Substitutions in an antibody Fv modelled against a SecDF P1 head subdomain protein

A strand glutamate, set between another glutamate and a pair of alanines, marked the binding site on the target, a SecDF P1 head subdomain domain-containing protein from Pelagibacterium. All structures and binding effects described here were model predictions, and experiments might show otherwise.

Target sequence: MRKIVFSLVLGLWASMGFATASAAETLVLDIEEAAMAVDGQTGRPVLDIRLEAGSAKTFGDLTVRHLSEVLDVVLDGKILTSPRVQSPILEGSLRITGDFSEAEVEAMAERIASGATFEVRTGTP

Starting Fv: VH: EVQLQESGPGLVKPGGSLSLSCAASGFTFSSTRMSWVRQTPERGLEWVAYIKPDGKPKYAPSTVKGRFTVSRDNAKNTLYLQMNSLTSEDTAVYYCAAGKRISSHGLKYWGQGTLVTVSS VL: DIQMTQSPASLSASVGDRVTITCRASENISNYLAWYQQKPGKSPKLLVYNAYKLQEGVPSRFSGSGSGTDFSLTISSLQPEDFATYYCQHHFFGSLTFGSGTKLEIK

A model of the two together, with the target as the first chain:
């Protein structure tokens, strides 16, 4: 007979459903490559990003610390999207989706390739 | 007018070293990703390496790992390829190429190519 | 490594023909594919990027299509200057691989 570990886990799950604030963080990401693609499932334009190895590690660690929290994805000070972290992102690859045209996504990729600041922000109130 | 010109042809014995250069003009070299691509009749076109404007390189994993070093001098608009421990498999025409800032947009500009022969 | 299988290896055709050359990737590469033309003794020339976008200055008789793993280059009405070798090439996040080429010859 297993201990009451499942009961404690369920109780912790319910308790963890209430707000547990993490410290606010801003992380500037060093980008290896960015490009426009067309998603094969949706047919919509997307921005594909591969992080440099150092940023892949620090971003992965950040997503572990901020699991279930909103993450603002910011390009040149503008929020592109604010997804909730559903699972850790450890592989250093991001696909940014939204209501964007191909031209808009191409412009985002060009901005990143020319050295625009790409960062993520956490820690809402 | 964009121009890319590789250094002249080279003949090297197996195990030797050779340095290639590529002089660039007609575009903003310091903001452009630069690439080396080589070609043989048997293997066709084969990517060797690229280098980003900031000097960060990437290498083809199976062919050149650890033997080749790509570098750039943005003040001189020059791309370099240092090739060490050469074998007959490295005999090829070597091209200097420049793409757009986004790598998936392909290689728009190419040099004329320079022959490297690795032979006893 | 992603392998690019290009077919046919060679093709004979007449001026005015419609020609289609194919390229298959071993993995899904989205639309990260380019097409190049190379004439004997010359450097490659970019024709198409992102699978379907025509490079500036390339004649409109050239078109690219496909996504994922299966890609095509079509020449709608072959001209004398189109006899060359054609290469596909993918760029998938720090990896570049060319196809083996398709030699297009005059019939």
């Amino acid at each position: 007979m297993r201990k009451i570990v499942f009961s404690l886990v369920l109780g912790l799950w319910a308790s963890m459903g209430f707000a547990t604030a993490s410290a606010a963080e801003t992380l500037v990401l060093d980008i290896e490559e960015a490009a426009m693609a067309v998603d094969g499932q949706t047919g919509r334009p997307v921005l594909d990003i591969r992080l440099e190895a150092g940023s892949a590690k620090t971003f992965g660690d950040l997503t572990v610390r901020h699991l279930s929290e909103v993450l603002d994805v910011v390009l040149d000070g503008k929020i592109l999207t604010s997804p909730r972290v559903q699972s850790p992102i450890l592989e250093g690859s991001l696909r940014i989706t939204g209501d964007f045209s191909e031209a808009e996504v191409e412009a985002m990729a060009e901005r990143i390739a020319s050295g625009a600041t790409f960062e993520v922000r956490t820690g809402t109130p | 007018e964009v121009q890319l010109q590789e250094s002249g042809p080279g003949l090297v014995k197996p195990g030797g070293s050779l340095s290639l250069s590529c002089a660039a003009s007609g575009f903003t070299f310091s903001s452009t990703r630069m690439s080396w691509v080589r070609q043989t009749p048997e293997r066709g076109l084969e990517w060797v390496a690229y280098i980003k404007p900031d000097g960060k390189p990437k290498y083809a994993p199976s062919t050149v790992k650890g033997r080749f070093t790509v570098s750039r001098d943005n003040a001189k608009n020059t791309l370099y390829l240092q090739m060490n421990s050469l074998t007959s498999e490295d005999t090829a025409v070597y091209y200097c190429a420049a793409g757009k800032r986004i790598s998936s947009h392909g290689l728009k500009y190419w040099g004329q190519g320079t022959l490297v022969t690795v032979s006893s | 490594d992603i392998q690019m299988t290009q077919s046919p290896a060679s093709l004979s055709a007449s001026v005015g023909d419609r020609v289609t050359i194919t390229c298959r990737a071993s993995e899904n590469i989205s639309n990260y594919l380019a097409w190049y033309q190379q004439k004997p003794g010359k450097s490659p020339k970019l024709l198409v990027y992102n699978a379907y976008k025509l490079q500036e200055g390339v004649p409109s008789r050239f078109s690219g299509s496909g996504s994922g793993t299966d890609f095509s280059l079509t020449i709608s009405s072959l001209q004398p200057e189109d006899f060359a070798t054609y290469y596909c090439q993918h760029h998938f996040f720090g990896s570049l691989t060319f196809g083996s080429g398709t030699k297009l010859e005059i019939k």

Numbering ran sequentially along each chain. Binder residues are prefixed VH or VL, and unprefixed residues belong to the target.

The glutamate in question, Glu33, formed a salt bridge with VH Arg33 and a hydrogen bond with VH Ser103. Its strand continued through Ala35 to Val38, near further strand residues Asp48, Arg50 and Arg95, while a helix presented Glu102, Glu106 and Glu110. Each variant was made from the best design so far, the incumbent, and compared with it.

For the variant with VH Tyr50Arg (CDR-H2), VL Asn50Gln (CDR-L2) and VL Gly94Asn (CDR-L3), binding was expected to be on par with the starting design's. The arginine bridged Glu32 and Glu33, which the tyrosine had only grazed, and the new asparagine hydrogen-bonded to Arg50. The glutamine exchanged a hydrogen bond to Glu106 for one to the Met36 backbone. The added polar contacts brought no net advantage, and the starting design stayed.

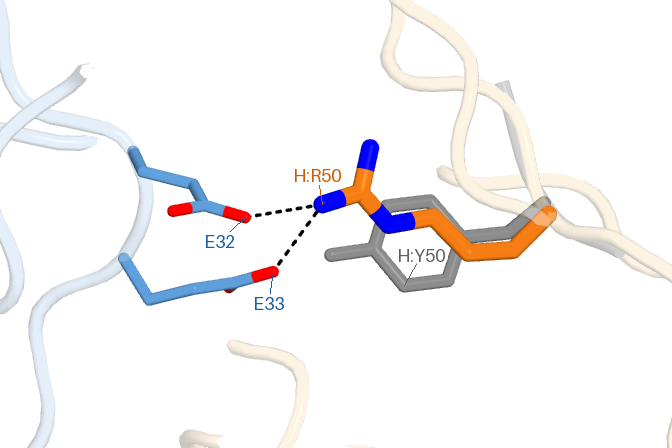
VH Tyr50Arg beside Glu32 and Glu33, with the old side chain in gray, the new in orange and target residues in blue. Dashes in these pictures mark polar contacts in a single prediction; some don't hold up in repeat predictions, and the text doesn't count them.

Taken on its own, VH Thr32Tyr (CDR-H1) appeared to favor binding in the model, and was carried forward. Neither residue touched the target steadily, and VH Arg101 lost its salt bridge to Glu110. The contacts therefore did not explain the gain, although an effect on loop shape was conceivable.

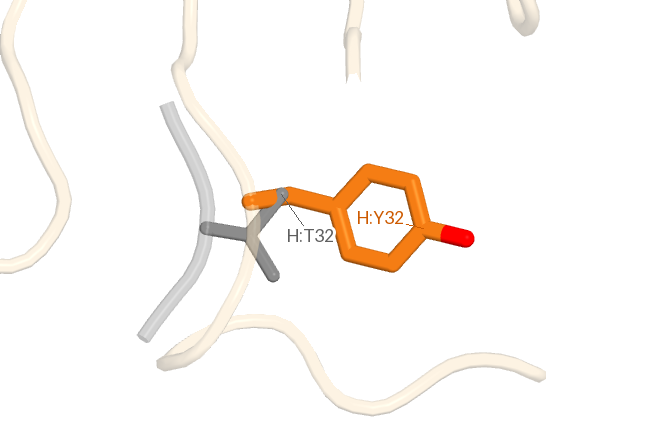
VH Thr32Tyr, with no target residue near enough to be drawn.

Pairing VH Arg33Ala (CDR-H1) with VL Tyr52Arg (CDR-L2) led to a large predicted loss of affinity. Alanine gave up the salt bridge to Glu33, and the new arginine merely brushed Val38, whereas the tyrosine had hydrogen-bonded to Glu102. The pose shifted, and VH Ile102 left Ala35 and Ala109. New salt bridges to the helix did not compensate, suggesting that the placement of charges mattered more than their abundance.

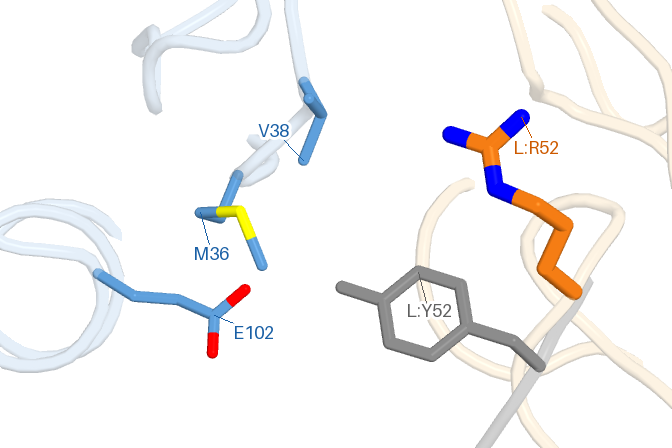
VL Tyr52Arg with Met36, Val38 and Glu102.

For VH Tyr50Arg with VL Ser30Pro (CDR-L1) and VL Phe93Asn (CDR-L3), the computed verdict was a large loss. In the incumbent, these positions had hydrogen-bonded to Glu33, hydrogen-bonded to Arg95 and packed against Arg50, respectively. The variant could not be placed reliably on the target. Since the arginine had been tolerated earlier, suspicion fell on the VL substitutions, which removed a hydroxyl and an aromatic ring.

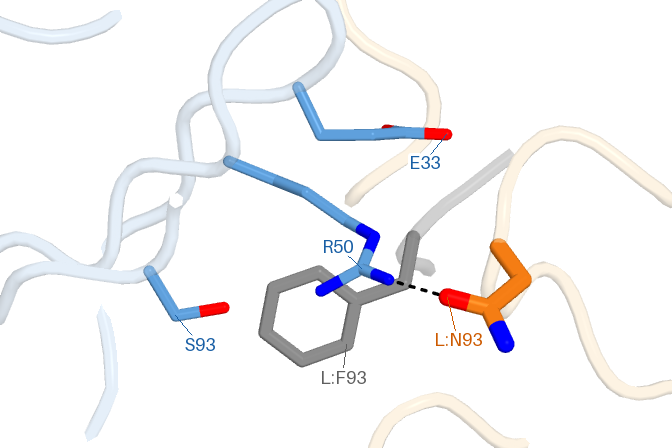
VL Phe93Asn with Glu33, Arg50 and Ser93.

What VL Ser30Tyr and VL Tyr32Leu (both CDR-L1) produced was much weaker predicted binding. The serine had bonded to Arg95, and the original tyrosine had covered Ala35 and Ala37 while hydrogen-bonding to Asp48. No trustworthy pose emerged. Leucine could not supply that hydrogen bond, and a bulky ring may have been a poor substitute for serine.

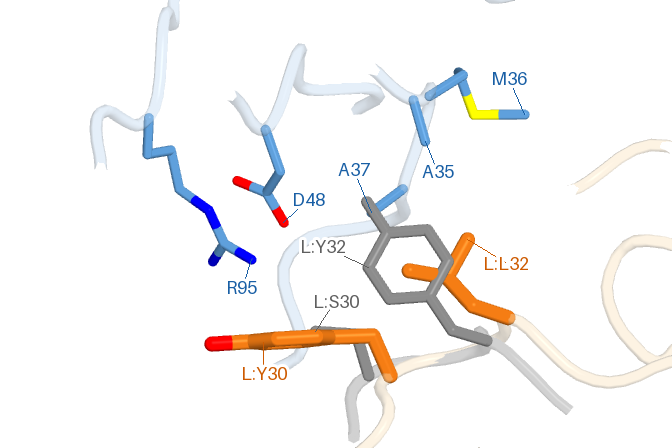
VL Tyr32Leu and VL Ser30Tyr with Ala35, Ala37, Asp48 and Arg95.

Applied to the incumbent, VL Phe93Thr and VL Gly94His (both CDR-L3) were predicted to disfavor binding. Threonine kept the packing against Arg50 and reached Glu33, while histidine made only glancing contact with Arg50, as glycine had with Glu32 and Glu33. The contacts offered no clear reason for the decline.

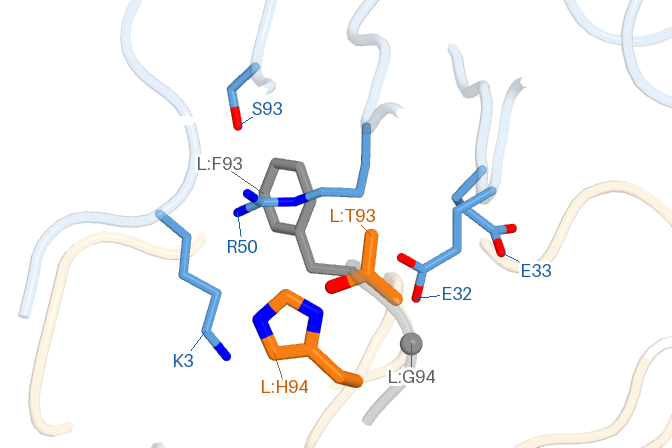
VL Phe93Thr and VL Gly94His with Glu32, Glu33 and Arg50.

The variant with VH Ile102Val (CDR-H3) and VL His91Asn (CDR-L3) was expected to bind more strongly, and became the incumbent. Valine packed on Ala35, Ala109 and Glu110 just as isoleucine had, so the smaller branched side chain sufficed for this patch between strand and helix. VL position 91 made no steady contact in either form, and VH Lys52 lost its bridge to Glu52. The gain was not evident from the contacts and could not be assigned to either substitution.

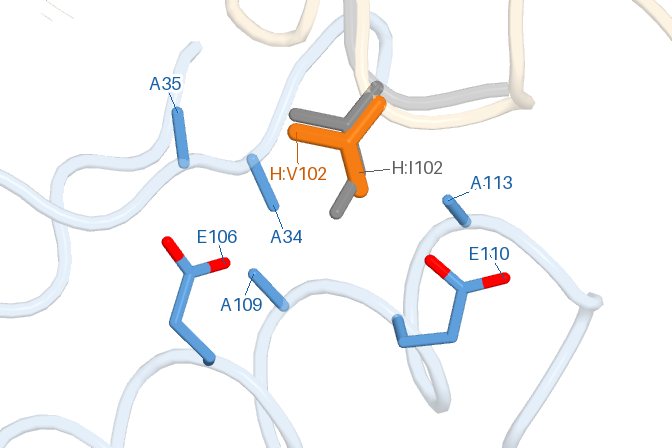
VH Ile102Val with Ala35, Ala109 and Glu110.

By itself, VL Ser30Gly (CDR-L1) appeared to weaken modelled binding. The hydrogen bond to Arg95 vanished, and glycine offered nothing in its place. This isolated substitution implied that the serine hydroxyl was useful, though added loop flexibility may also have contributed.

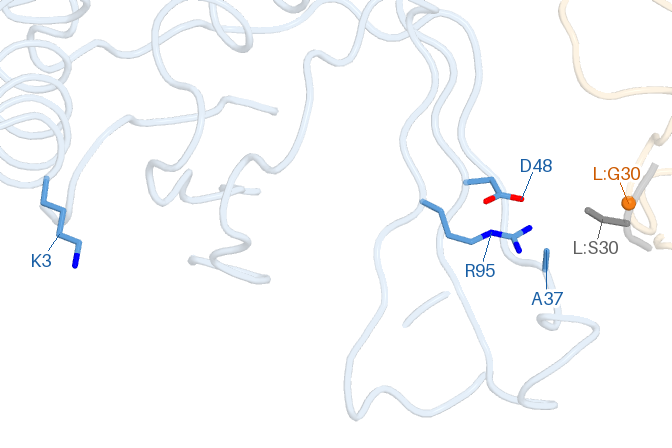
VL Ser30Gly with Ala37, Asp48 and Arg95.

VH Arg101Asp (CDR-H3) with VL Phe93Val (CDR-L3) gave a predicted loss of affinity. The arginine had lain across Ala113 and Ser114, whereas the short aspartate scarcely reached Ala113 and brought negative charge toward an acidic helix. Valine still packed on Arg50, trading Glu32 for Glu33. VH Lys100 gained a bridge to Glu110, but VH Tyr50 lost its hydrogen bond to Glu33.

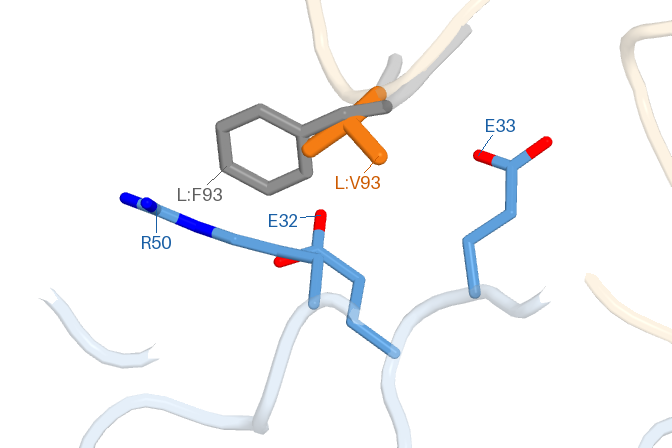
VL Phe93Val with Glu32, Glu33 and Arg50.

For VH Lys58Arg (CDR-H2), VL Tyr32His (CDR-L1) and VL Ser95Thr (CDR-L3), the computed verdict was a gain, and all three were retained. Lysine had bridged only Glu32, but the broader guanidinium group also engaged Glu52. Histidine preserved the hydrogen bond to Asp48 and the packing on Ala35 while releasing Met36 and Ala37. VL position 95 remained without steady contact.

Nearby, VL Ser30 gained a hydrogen bond to Asp48, and VL Phe92 packed on Ile49 and bonded through its backbone to Arg50, against which VL Phe93 no longer packed. The smaller histidine ring may have let these loops settle closer, but no substitution was tested alone.

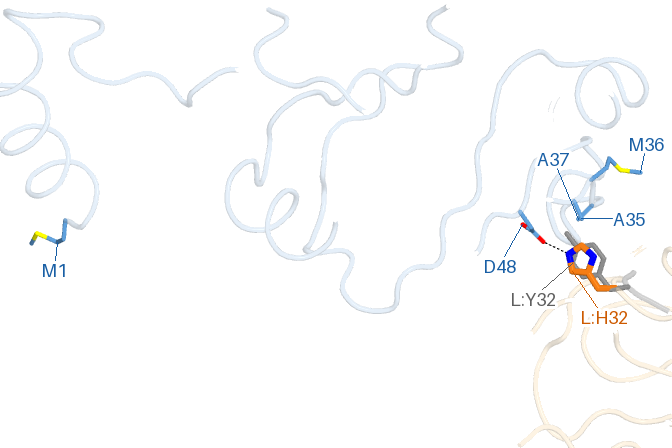
VL Tyr32His with Ala35, Met36, Ala37 and Asp48.

VH Lys56Glu (CDR-H2) and VH Ser104Asp (CDR-H3) together produced much weaker predicted binding. A salt bridge to Glu52 gave way to a carboxylate close to both Glu32 and Glu52, making repulsion the likely cause. The aspartate packed on Ala35, which serine had hardly touched, but added further negative charge against an acidic surface.

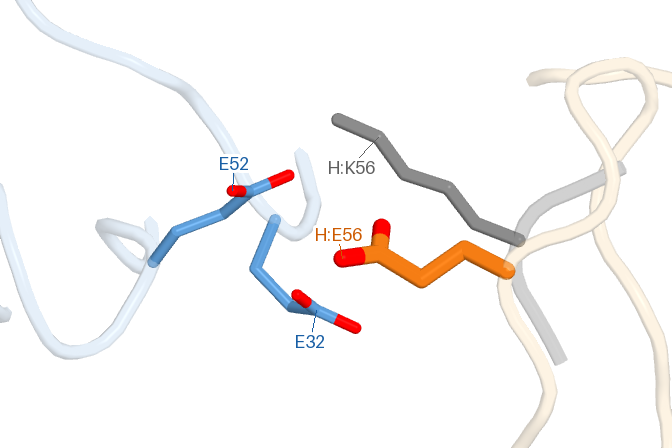
VH Lys56Glu with Glu32 and Glu52.

Applied to the incumbent, VH Tyr50His (CDR-H2), VH Ser103Lys (CDR-H3) and VL Tyr52Lys (CDR-L2) disfavored binding in the model. Both replaced VH residues had hydrogen-bonded to Glu33. Histidine now only grazed it, and lysine packed against it without forming a salt bridge. The VL lysine lost the tyrosine's contact with Val38, and VL His32 and VL Phe92 also lost contacts. Positive charge seemed a poor replacement for well-placed hydroxyls.

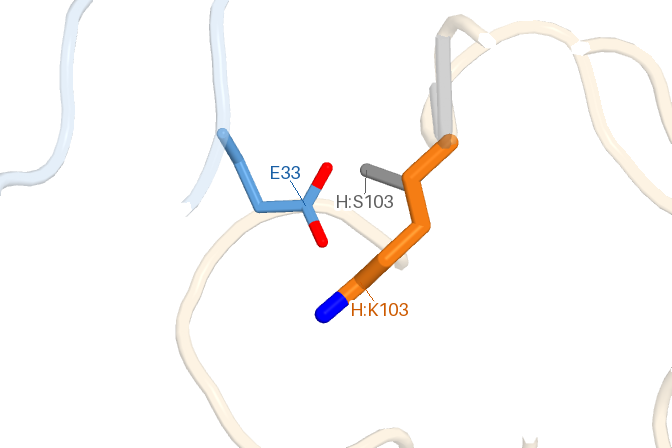
VH Ser103Lys with Glu33.

For the variant with VH Arg101Lys and VH Ser103Asp (both CDR-H3) plus VL Phe92Tyr (CDR-L3), binding was expected to be far weaker. Lysine stayed on Ala113 and hydrogen-bonded to Ser114, but aspartate replaced the hydrogen bond to Glu33 with a like charge. The phenylalanine had packed across Glu33 to Ala35 and Asp48 to Arg50, whereas tyrosine just brushed Asp48, perhaps because its hydroxyl did not fit. VL Phe93 took over only part of that surface.

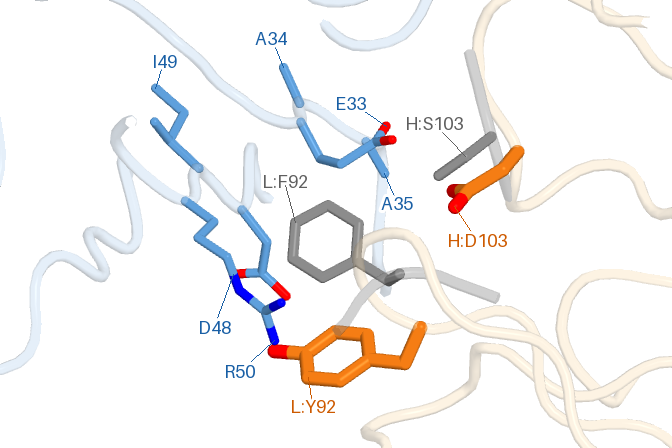
VL Phe92Tyr and VH Ser103Asp with Glu33, Ala35, Asp48, Ile49 and Arg50.

Taken together, VH Ser104Gln (CDR-H3), VL His32Phe (CDR-L1) and VL Phe92Tyr appeared to disfavor modelled binding strongly. Glutamine gained packing on Ala35 and a hydrogen bond to the Met36 backbone. Phenylalanine kept Ala35 but could not hydrogen-bond to Asp48, and the tyrosine again failed to hold the strands, this time making no steady contact. Hydrogen bonds from VL Ser30 and VH His105 disappeared as well.

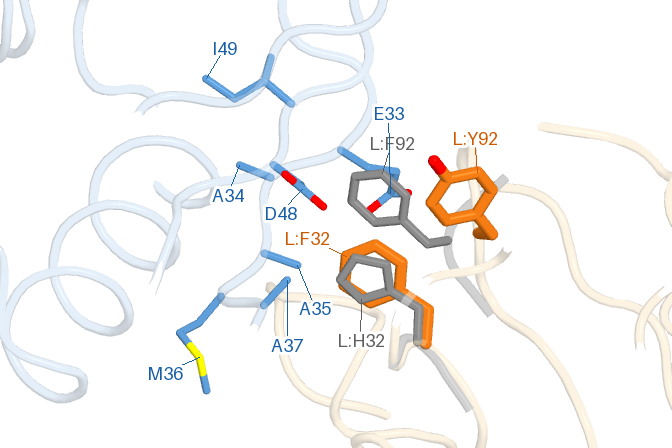
VL Phe92Tyr and VL His32Phe with Glu33, Ala35, Asp48 and Ile49.

VL His32Gln (CDR-L1) with VL Phe93Gln and VL Gly94Asp (both CDR-L3) led to a large predicted loss of affinity. No reliable pose was found. Histidine had packed on Ala35 and bonded to Asp48, while the other two residues had only skimmed Arg50. Loss of the ring, or a new carboxylate near Glu32 and Glu33, could have been responsible.

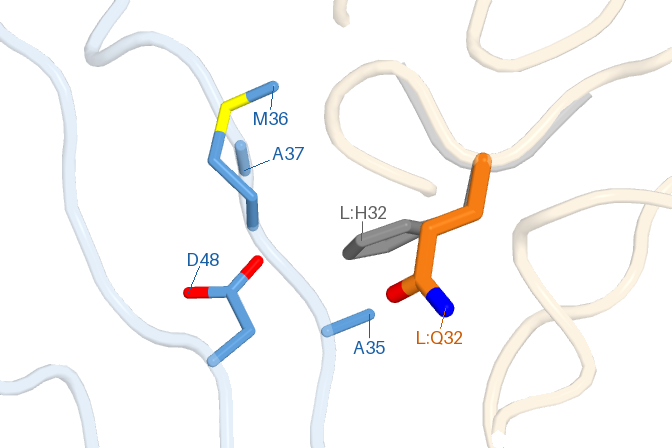
VL His32Gln, laid onto the earlier design's pose, with Ala35, Met36, Ala37 and Asp48.

For VH Arg101Tyr (CDR-H3) with VL Ser30Thr (CDR-L1), the computed verdict was a large loss. Tyrosine retained Ala113 but not Ser114. Threonine, despite its hydroxyl, lost the hydrogen bonds to Asp48 and Arg95, possibly because branching altered their geometry. VH Val102 and VL His32 both came off Ala35, and rearranged salt bridges did not make up for it.

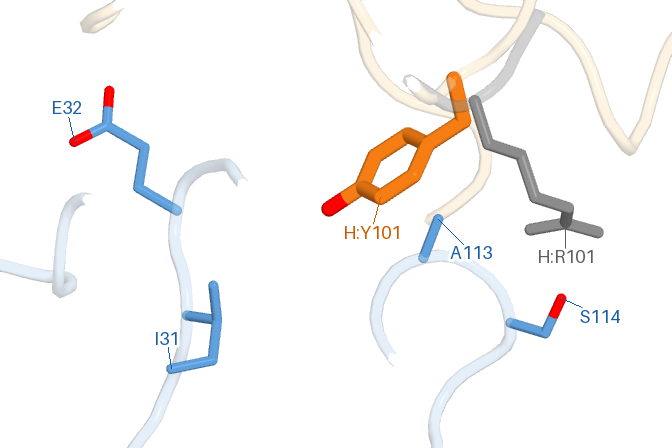
VH Arg101Tyr with Ile31, Glu32, Ala113 and Ser114.

The best design carried VH Thr32Tyr, VH Lys58Arg, VH Ile102Val, VL Tyr32His, VL His91Asn and VL Ser95Thr. It was predicted to bind far better than the starting Fv, with a confidently modelled interface.

Final Fv: VH: EVQLQESGPGLVKPGGSLSLSCAASGFTFSSYRMSWVRQTPERGLEWVAYIKPDGKPRYAPSTVKGRFTVSRDNAKNTLYLQMNSLTSEDTAVYYCAAGKRVSSHGLKYWGQGTLVTVSS VL: DIQMTQSPASLSASVGDRVTITCRASENISNHLAWYQQKPGKSPKLLVYNAYKLQEGVPSRFSGSGSGTDFSLTISSLQPEDFATYYCQHNFFGTLTFGSGTKLEIK

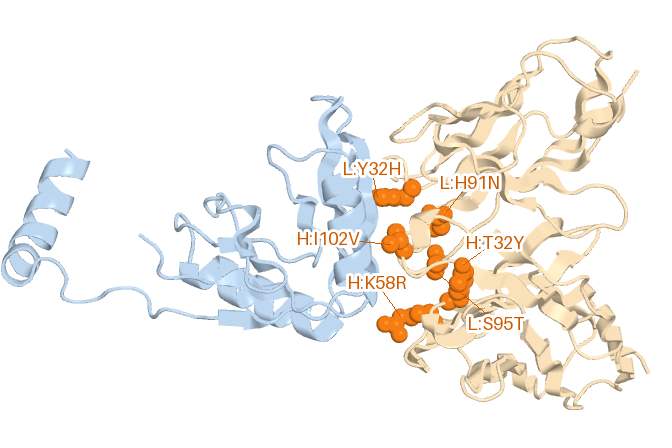
The final complex, with the target in pale blue, the binder in pale orange and side chains differing from the start as orange spheres.

Overall, the predictions favored positive charge and well-placed hydrogen-bond donors against the target's acidic patches. VH Lys52, VH Lys56 and VH Arg58 served Glu32 and Glu52, while VH Arg33 and the hydroxyls of VH Tyr50 and VH Ser103 surrounded Glu33. Along the helix, VL Lys53 paired with Glu102 and Glu106, VH His105 bonded to Glu106, and the long VH Arg101 covered Ala113 and Ser114.

For packing and the remaining strand contacts, the model favored a compact hydrophobic residue at VH 102, phenylalanine at VL 92, a ring able to hydrogen-bond to Asp48 at VL 32, and serine at VL 30 facing Asp48 and Arg95. It disfavored variants with new carboxylates near the glutamates, tyrosine at VL 92, or replacements for VL Ser30 or VH Arg33. Because most substitutions came in combination, these preferences were largely inferences about individual positions.